Designing a nanobody against a WGR domain-containing protein

The target is a WGR domain-containing protein from Methylobacterium tardum.

Target sequence: MQSQCVTYRVLERLDGRFDIEVTGTNGFTVQREGFTSVTEADAALRDLRAALSIRRWHLVPQGGPALA

Starting nanobody, numbered sequentially along the chain: QVQLVESGGGLVQAGGSLRLSCAASGRTSSLYAMGWFRQAPGKEREFVAAIRWSDGTTYYADSVKGRFTISRDNAKNTVYLQMNSLKPEDTAVYYCAASWFQASTYRNELPYAYWGQGTQVTVSS

Computed backbone of the complex, before any changes:
Amino acid sequence: MQSQCVTYRVLERLDGRFDIEVTGTNGFTVQREGFTSVTEADAALRDLRAALSIRRWHLVPQGGPALA
Amino acid sequence: QVQLVESGGGLVQAGGSLRLSCAASGRTSSLYAMGWFRQAPGKEREFVAAIRWSDGTTYYADSVKGRFTISRDNAKNTVYLQMNSLKPEDTAVYYCAASWFQASTYRNELPYAYWGQGTQVTVSS
């Protein structure tokens, strides 16, 4: 079975907006910026998790589930 | 949320040309890039070409540079891959992919959340 875990974190900007950062196993990062709320970012993460699961990629919170 | 449909695949003799198309539908305004990957039987999927939406910057794998050209139409929801001087080693299933993420490069699979079903390209010797 060929699956990967990629990590994510939600970062609050100085202007009060939120960004999602996803990091691959090789340390490469990608971002989706400018969410207006944590709720909006969480909804986007649910959609992303579904899309990535088709590719057998799993989103895991950076720093573990206690932060989620 | 975004659907991608590839077309234009088929059988072609070595030295020939094909043009692949990928039509995106749904929430396409959220995309940062579109690109092409390919997978030959028994091999890992590999990057072929991509185009960044914001400024049209193109990216190519070394193995196709000079032979393949990625472009997009004025309607901005369709990308094309013009494949010239085809070789038997270009035989693969070609996948269109679209990036929901902003990235420093679009040569890696990580930015691409959305993928098409693939279209077969077979280059005979």

All structures and outcomes here are computed predictions, plausible but untested by experiment.

What happens if the binder has arginine in place of Tyr32 in its CDR1 loop and leucine in place of Ala103 in CDR3?

Prediction: The variant greatly underperforms in silico. Binder Tyr32 originally rests against target Arg32, and Ala103 against target Phe28 and Val30. The variant cannot be placed reliably, so charge repulsion and crowding are only possible explanations.

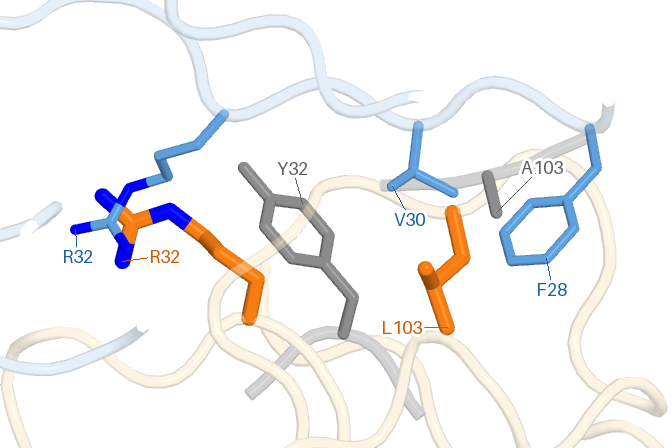
Arginine at 32 and leucine at 103 near target Phe28, Val30 and Arg32, with old side chains gray, new ones orange and target residues blue. The close-ups each come from a single predicted structure, whose polar contacts are dashed; the text follows the consensus of the predictions, so the two can differ.

How does CDR3 respond to aspartate in place of Phe101 and tyrosine in place of Leu110?

Prediction: Predicted binding is much weaker, with no dependable model of the complex. Both original residues cover hydrophobic surface, including target Val30. Burying a charge there may be costly, and tyrosine may be too large.

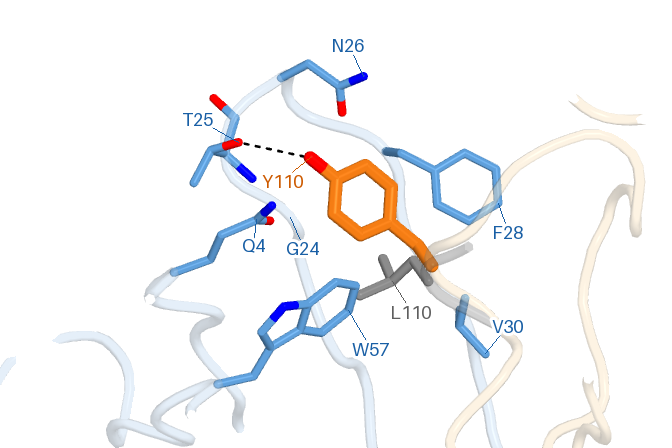
Tyrosine at 110 with target Phe28, Val30 and Trp57.

What about tryptophan in place of Phe101 and arginine in place of Gln102?

Prediction: The predicted effect is positive, and this variant becomes the incumbent, the design on which further mutations are made. The larger ring keeps phenylalanine's contacts and also reaches target Ile20 and Ala44. Arg102 preserves a backbone hydrogen bond with target Gln31 and adds a salt bridge to target Glu33. Fuller packing, charge pairing or both may outweigh the loss of CDR1 contacts with target Arg32.

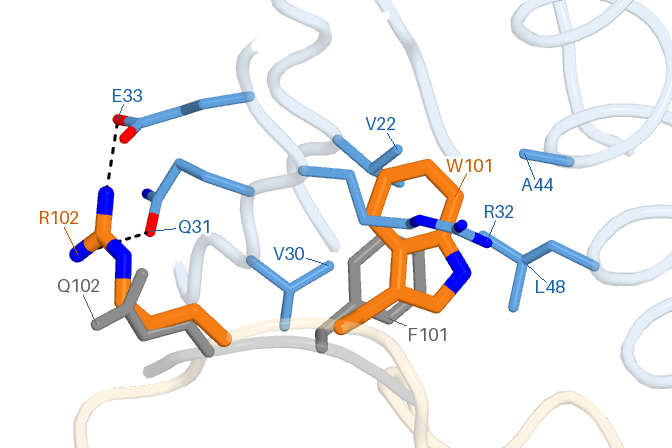
Tryptophan at 101 and arginine at 102 with target Val22, Gln31, Glu33 and Ala44.

What follows from phenylalanine in place of Trp101 and serine in place of Arg102?

Prediction: Predicted binding is weaker than the incumbent's. The backbone bond survives and the CDR1 contacts return, but these side chains no longer reach target Ile20, Ala44 and Glu33. Their separate contributions remain unresolved.

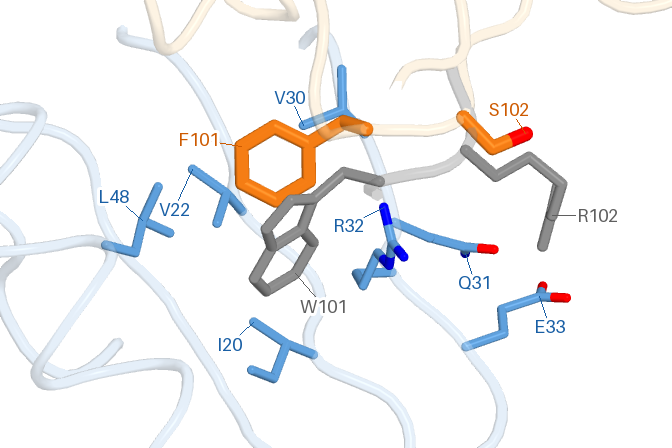
Phenylalanine at 101 and serine at 102 with target Ile20, Gln31 and Glu33.

How does the binder fare with glutamine in place of Ser30 in CDR1 and asparagine in place of Thr105 in CDR3?

Prediction: The predicted effect is roughly neutral, so the incumbent stays. Neither residue at binder position 30 holds a steady contact, and asparagine leans on target Phe28 as threonine does.

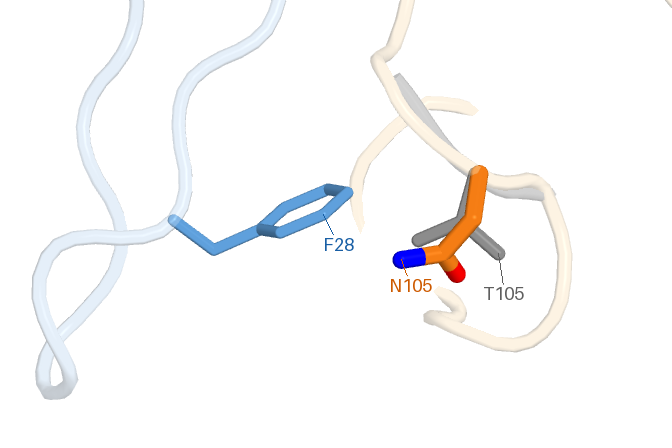
Asparagine at 105 beside target Phe28.

What if CDR3 carries arginine in place of Leu110 and methionine in place of Tyr112?

Prediction: The predicted effect is strongly negative, and the binder's position becomes uncertain. Leu110 sits among target Val6, Val22, Phe28, Val30 and Leu52, probably a poor home for a charge. Tyr112 only grazes target Ala51, though its replacement could also matter.

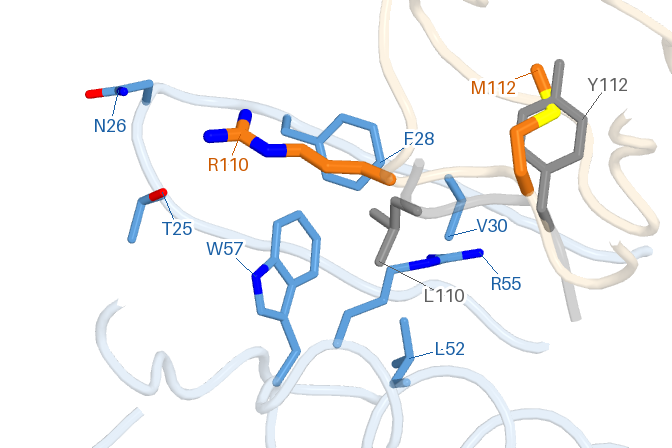
Arginine at 110 and methionine at 112 with target Phe28, Leu52 and Arg55.

And glutamate in place of Asn108, with tyrosine in place of Ala113?

Prediction: This pair underperforms in silico by a wide margin. Glu108 keeps the contact with target Phe28 and adds a hydrogen bond to target Asn26. Tyr113 stays against target Asp47 but trades Leu48 for Ala51. Binder Tyr114 loses its hydrogen bond to target Asp47, and Trp101 loses target Ala44, so added bulk may disturb the fit along this helix.

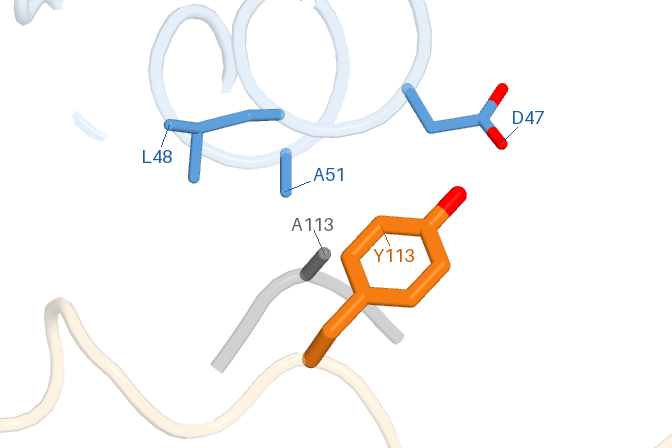
Tyrosine at 113 with target Asp47, Leu48 and Ala51.

What comes of aspartate in place of Trp101 and asparagine in place of Leu110?

Prediction: Predicted binding is far weaker, and no trustworthy arrangement emerges. Small polar side chains probably cannot replace the broad hydrophobic contact around target Val22 and Val30.

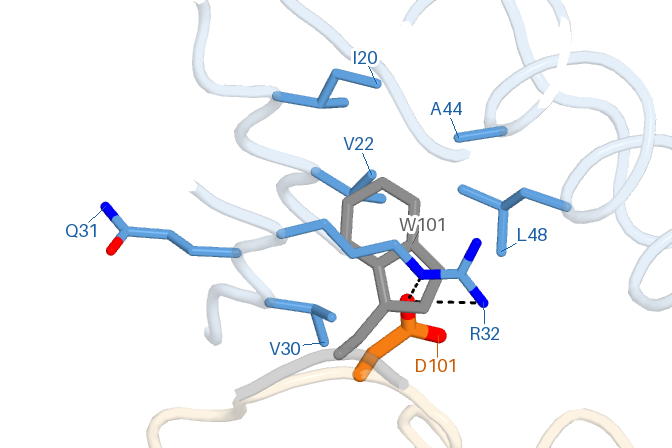
Aspartate at 101 with target Ile20, Val22, Val30 and Leu48.

What is the effect of asparagine in place of Thr105 and glycine in place of Pro111?

Prediction: The variant outperforms the incumbent in silico, and both mutations carry forward. Asn105 still meets target Phe28. Proline lies against target Val30, whereas glycine only brushes Val30 and Leu48; meanwhile binder Ser30 gains hydrogen bonds to target Arg32. Glycine's flexibility may let the binder settle differently. The earlier neutral result with Asn105 fits that idea, although neither mutation is tested alone.

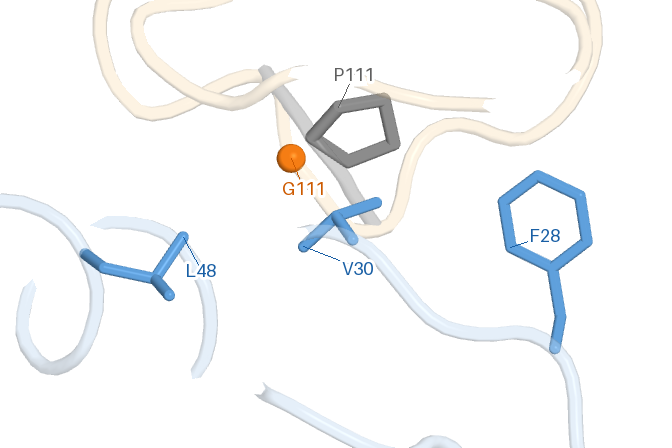
Glycine at 111 with target Phe28, Val30 and Leu48.

How about leucine in place of Asn108 and valine in place of Tyr112?

Prediction: The predicted effect is very negative. Position 108 loses target Phe28, position 112 loses its light touch on target Ala51, and binder Ser30 lets go of target Arg32. New hydrogen bonds from binder Ser104 to target Thr29 apparently do not compensate.

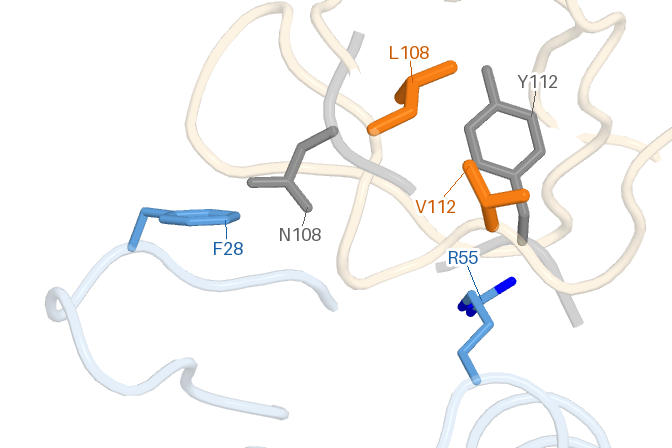
Leucine at 108 and valine at 112 with target Phe28 and Arg55.

What happens with serine in place of Arg102 and aspartate in place of Ala113?

Prediction: Predicted binding is much weaker, and the binder shifts on the target. Position 102 loses its salt bridge, and its backbone pairs with target Glu33 instead of Gln31. Position 113 leaves target Asp47 and Leu48 for a salt bridge with target Arg32. Repulsion from Asp47 may help drive the move.

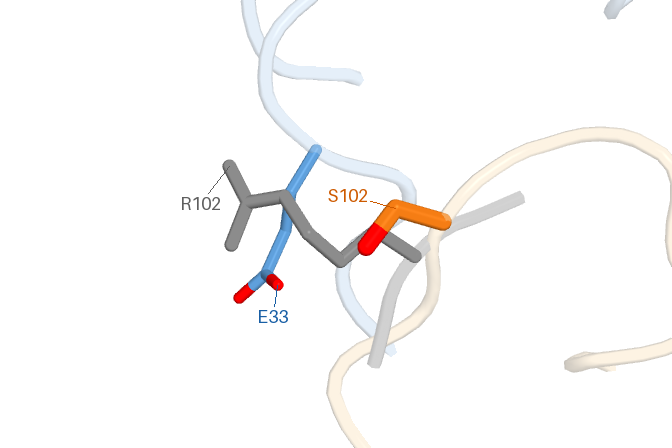
Serine at 102 near target Glu33, with the old binder laid onto the new pose.

What do lysine in place of Ala103 and tryptophan in place of Tyr114 do?

Prediction: Together they greatly underperform in silico, leaving the binding geometry unresolved. Lysine may fit poorly where alanine meets target Phe28, and tryptophan lacks the hydroxyl with which tyrosine can bond to target Asp47.

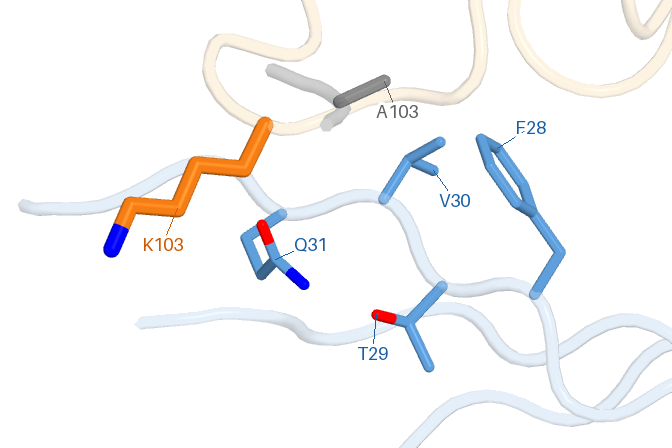
Lysine at 103 near target Phe28 and Val30, with the variant laid onto the earlier design's pose.

What if the loop has leucine in place of Asn108 and asparagine in place of Glu109?

Prediction: There is a large negative predicted effect. Leucine keeps contact with target Phe28 this time. Position 109 exchanges its salt bridge to target Arg55 for hydrogen bonds and stops packing against target Arg55 and Trp57. Those losses may contribute, as may the loss of binder Ser30's bonds to target Arg32.

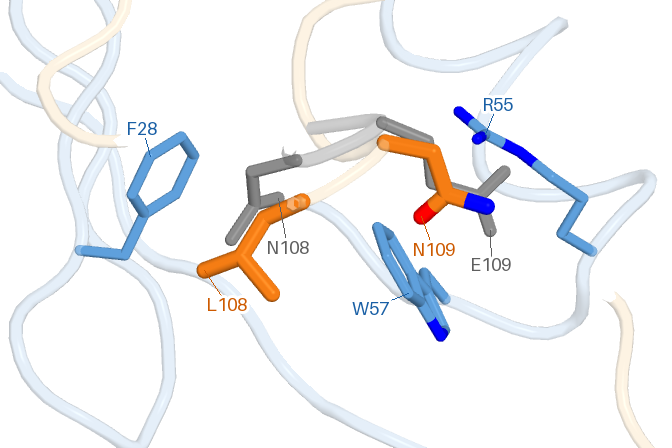
Leucine at 108 and asparagine at 109 with target Phe28, Arg55 and Trp57.

How does the binder respond to leucine in place of Tyr32 and valine in place of Leu110?

Prediction: Predicted binding is far weaker. Binder position 32 loses a faint contact with target Arg32, and binder Ser30 and Trp100 lose their hydrogen bonds to it. Val110 reaches target Leu52 and Trp57 but gives up contacts including Val22 and Val30, suggesting that shape matters alongside hydrophobicity.

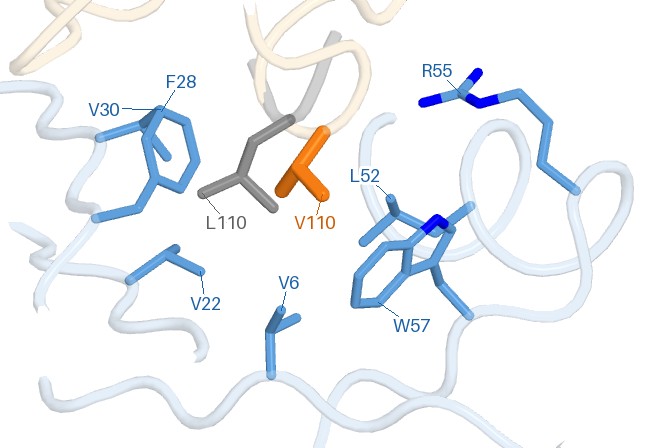
Valine at 110 with target Val6, Val22, Phe28, Val30 and Trp57.

What about alanine in place of Ser99 and phenylalanine in place of Glu109, both in CDR3?

Prediction: Predicted binding is stronger, making this the incumbent. Position 99 has no steady target contact before or after. Phe109 gives up the salt bridge but stays against target Arg55 and Trp57 and adds Ala51, Leu52 and Ile54. Binder framework residues Arg45 and Trp115 also gain contact with target Ile54. The wider nonpolar contact plausibly outweighs the lost charge pair, though Ala99 may help indirectly.

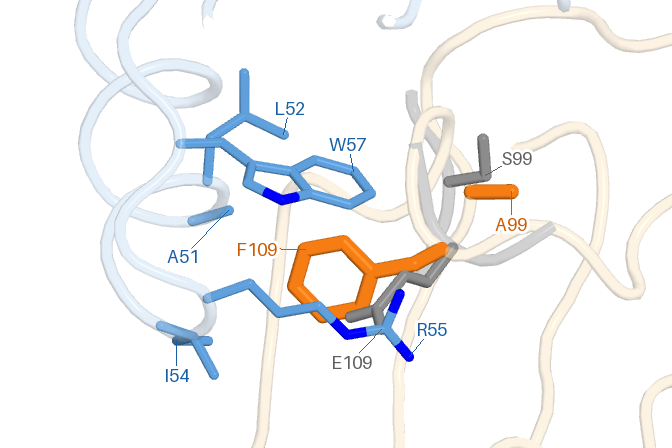
Alanine at 99 and phenylalanine at 109 with target Ala51, Leu52, Ile54, Arg55 and Trp57.

What follows from arginine in place of Asn108 and leucine in place of Tyr112?

Prediction: The variant underperforms heavily in silico and cannot be positioned with confidence. The original contacts, Asn108 with target Phe28 and Tyr112 lightly with target Ala51, do not explain so large a drop.

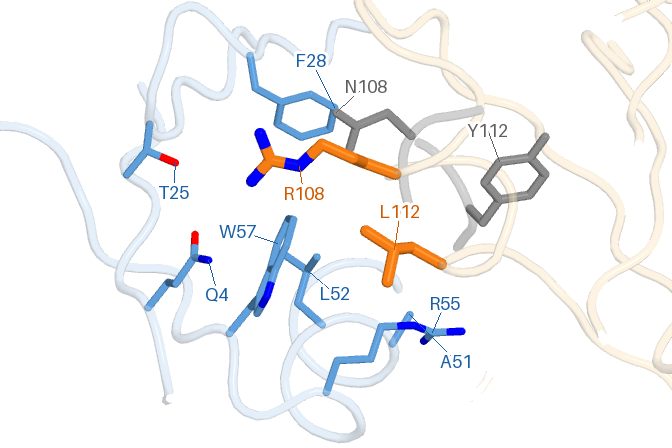
Arginine at 108 and leucine at 112 with target Phe28, Ala51 and Arg55.

And glutamate in place of Trp100, with valine in place of Asn105?

Prediction: The predicted effect is sharply negative. Val105 retains contact with target Phe28. Glu100 forms a salt bridge with target Arg32, but loses the backbone hydrogen bond to it and tryptophan's contacts with target Phe35 and Ala44. CDR1 also releases target Arg32. A charge pair seems a poor substitute for the ring.

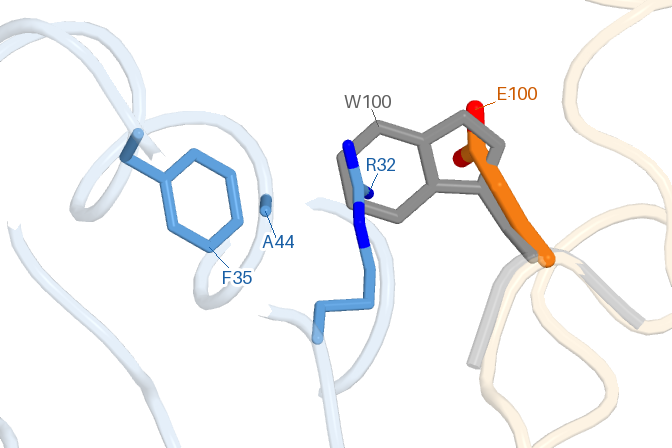
Glutamate at 100 with target Arg32, Phe35 and Ala44.

What comes of serine in place of Gly111 and asparagine in place of Tyr114?

Prediction: Predicted binding is much weaker, with no reliable complex to inspect. Serine may restrict the loop near target Val30, and asparagine may be too short to reach target Asp47.

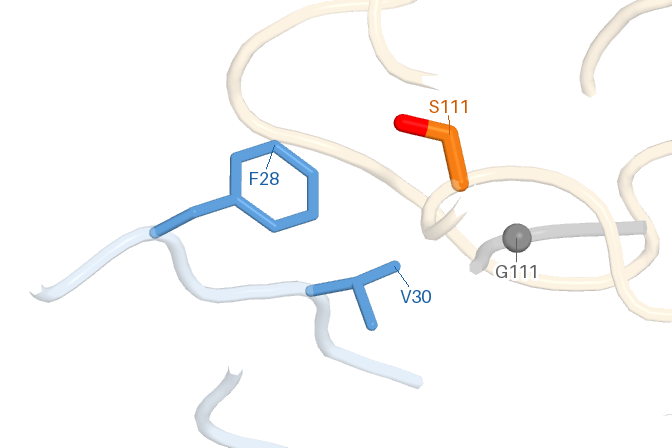
Serine at 111 with target Phe28 and Val30.

The best design overall carries Ala99, Trp101, Arg102, Asn105, Phe109 and Gly111. It far outperforms the starting nanobody in silico, and its interface is modelled with confidence.

Final sequence: QVQLVESGGGLVQAGGSLRLSCAASGRTSSLYAMGWFRQAPGKEREFVAAIRWSDGTTYYADSVKGRFTISRDNAKNTVYLQMNSLKPEDTAVYYCAAAWWRASNYRNFLGYAYWGQGTQVTVSS

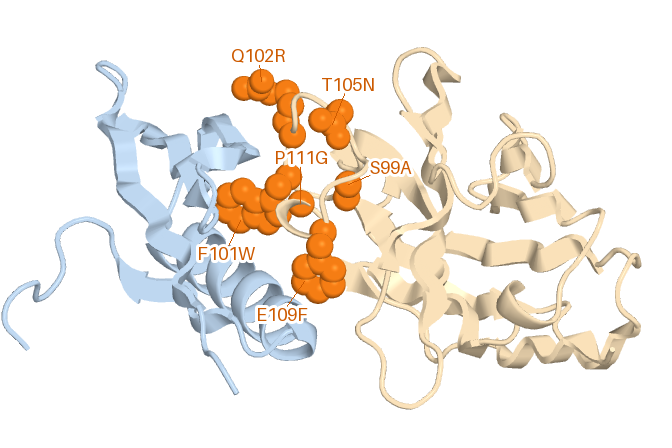
The whole final complex, with the target pale blue, the binder pale orange and side chains that differ from the start as orange spheres.

Against this target, the predictions favor a CDR3 that spreads hydrophobic side chains across the strands and the neighboring helix. They favor tryptophan at 100 against target Arg32, Phe35 and Ala44, tryptophan at 101 reaching target Ile20 and Leu48, phenylalanine at 109 near target Ile54 and Trp57, and leucine at 110 over target Val22, Phe28 and Val30. Polar contacts complete the fit: Arg102 with target Gln31 and Glu33, Tyr114 with target Asp47, and CDR1 Ser30 with target Arg32.

The predictions also favor keeping positions 103, 111 and 113 small, and retaining Asn108 and Tyr112 despite their modest contacts. They disfavor charged or small polar residues at 100, 101 and 110, even where a new salt bridge forms, and no variant replacing Leu110 holds up. Because the mutations come in pairs, each preference for a single position remains an inference.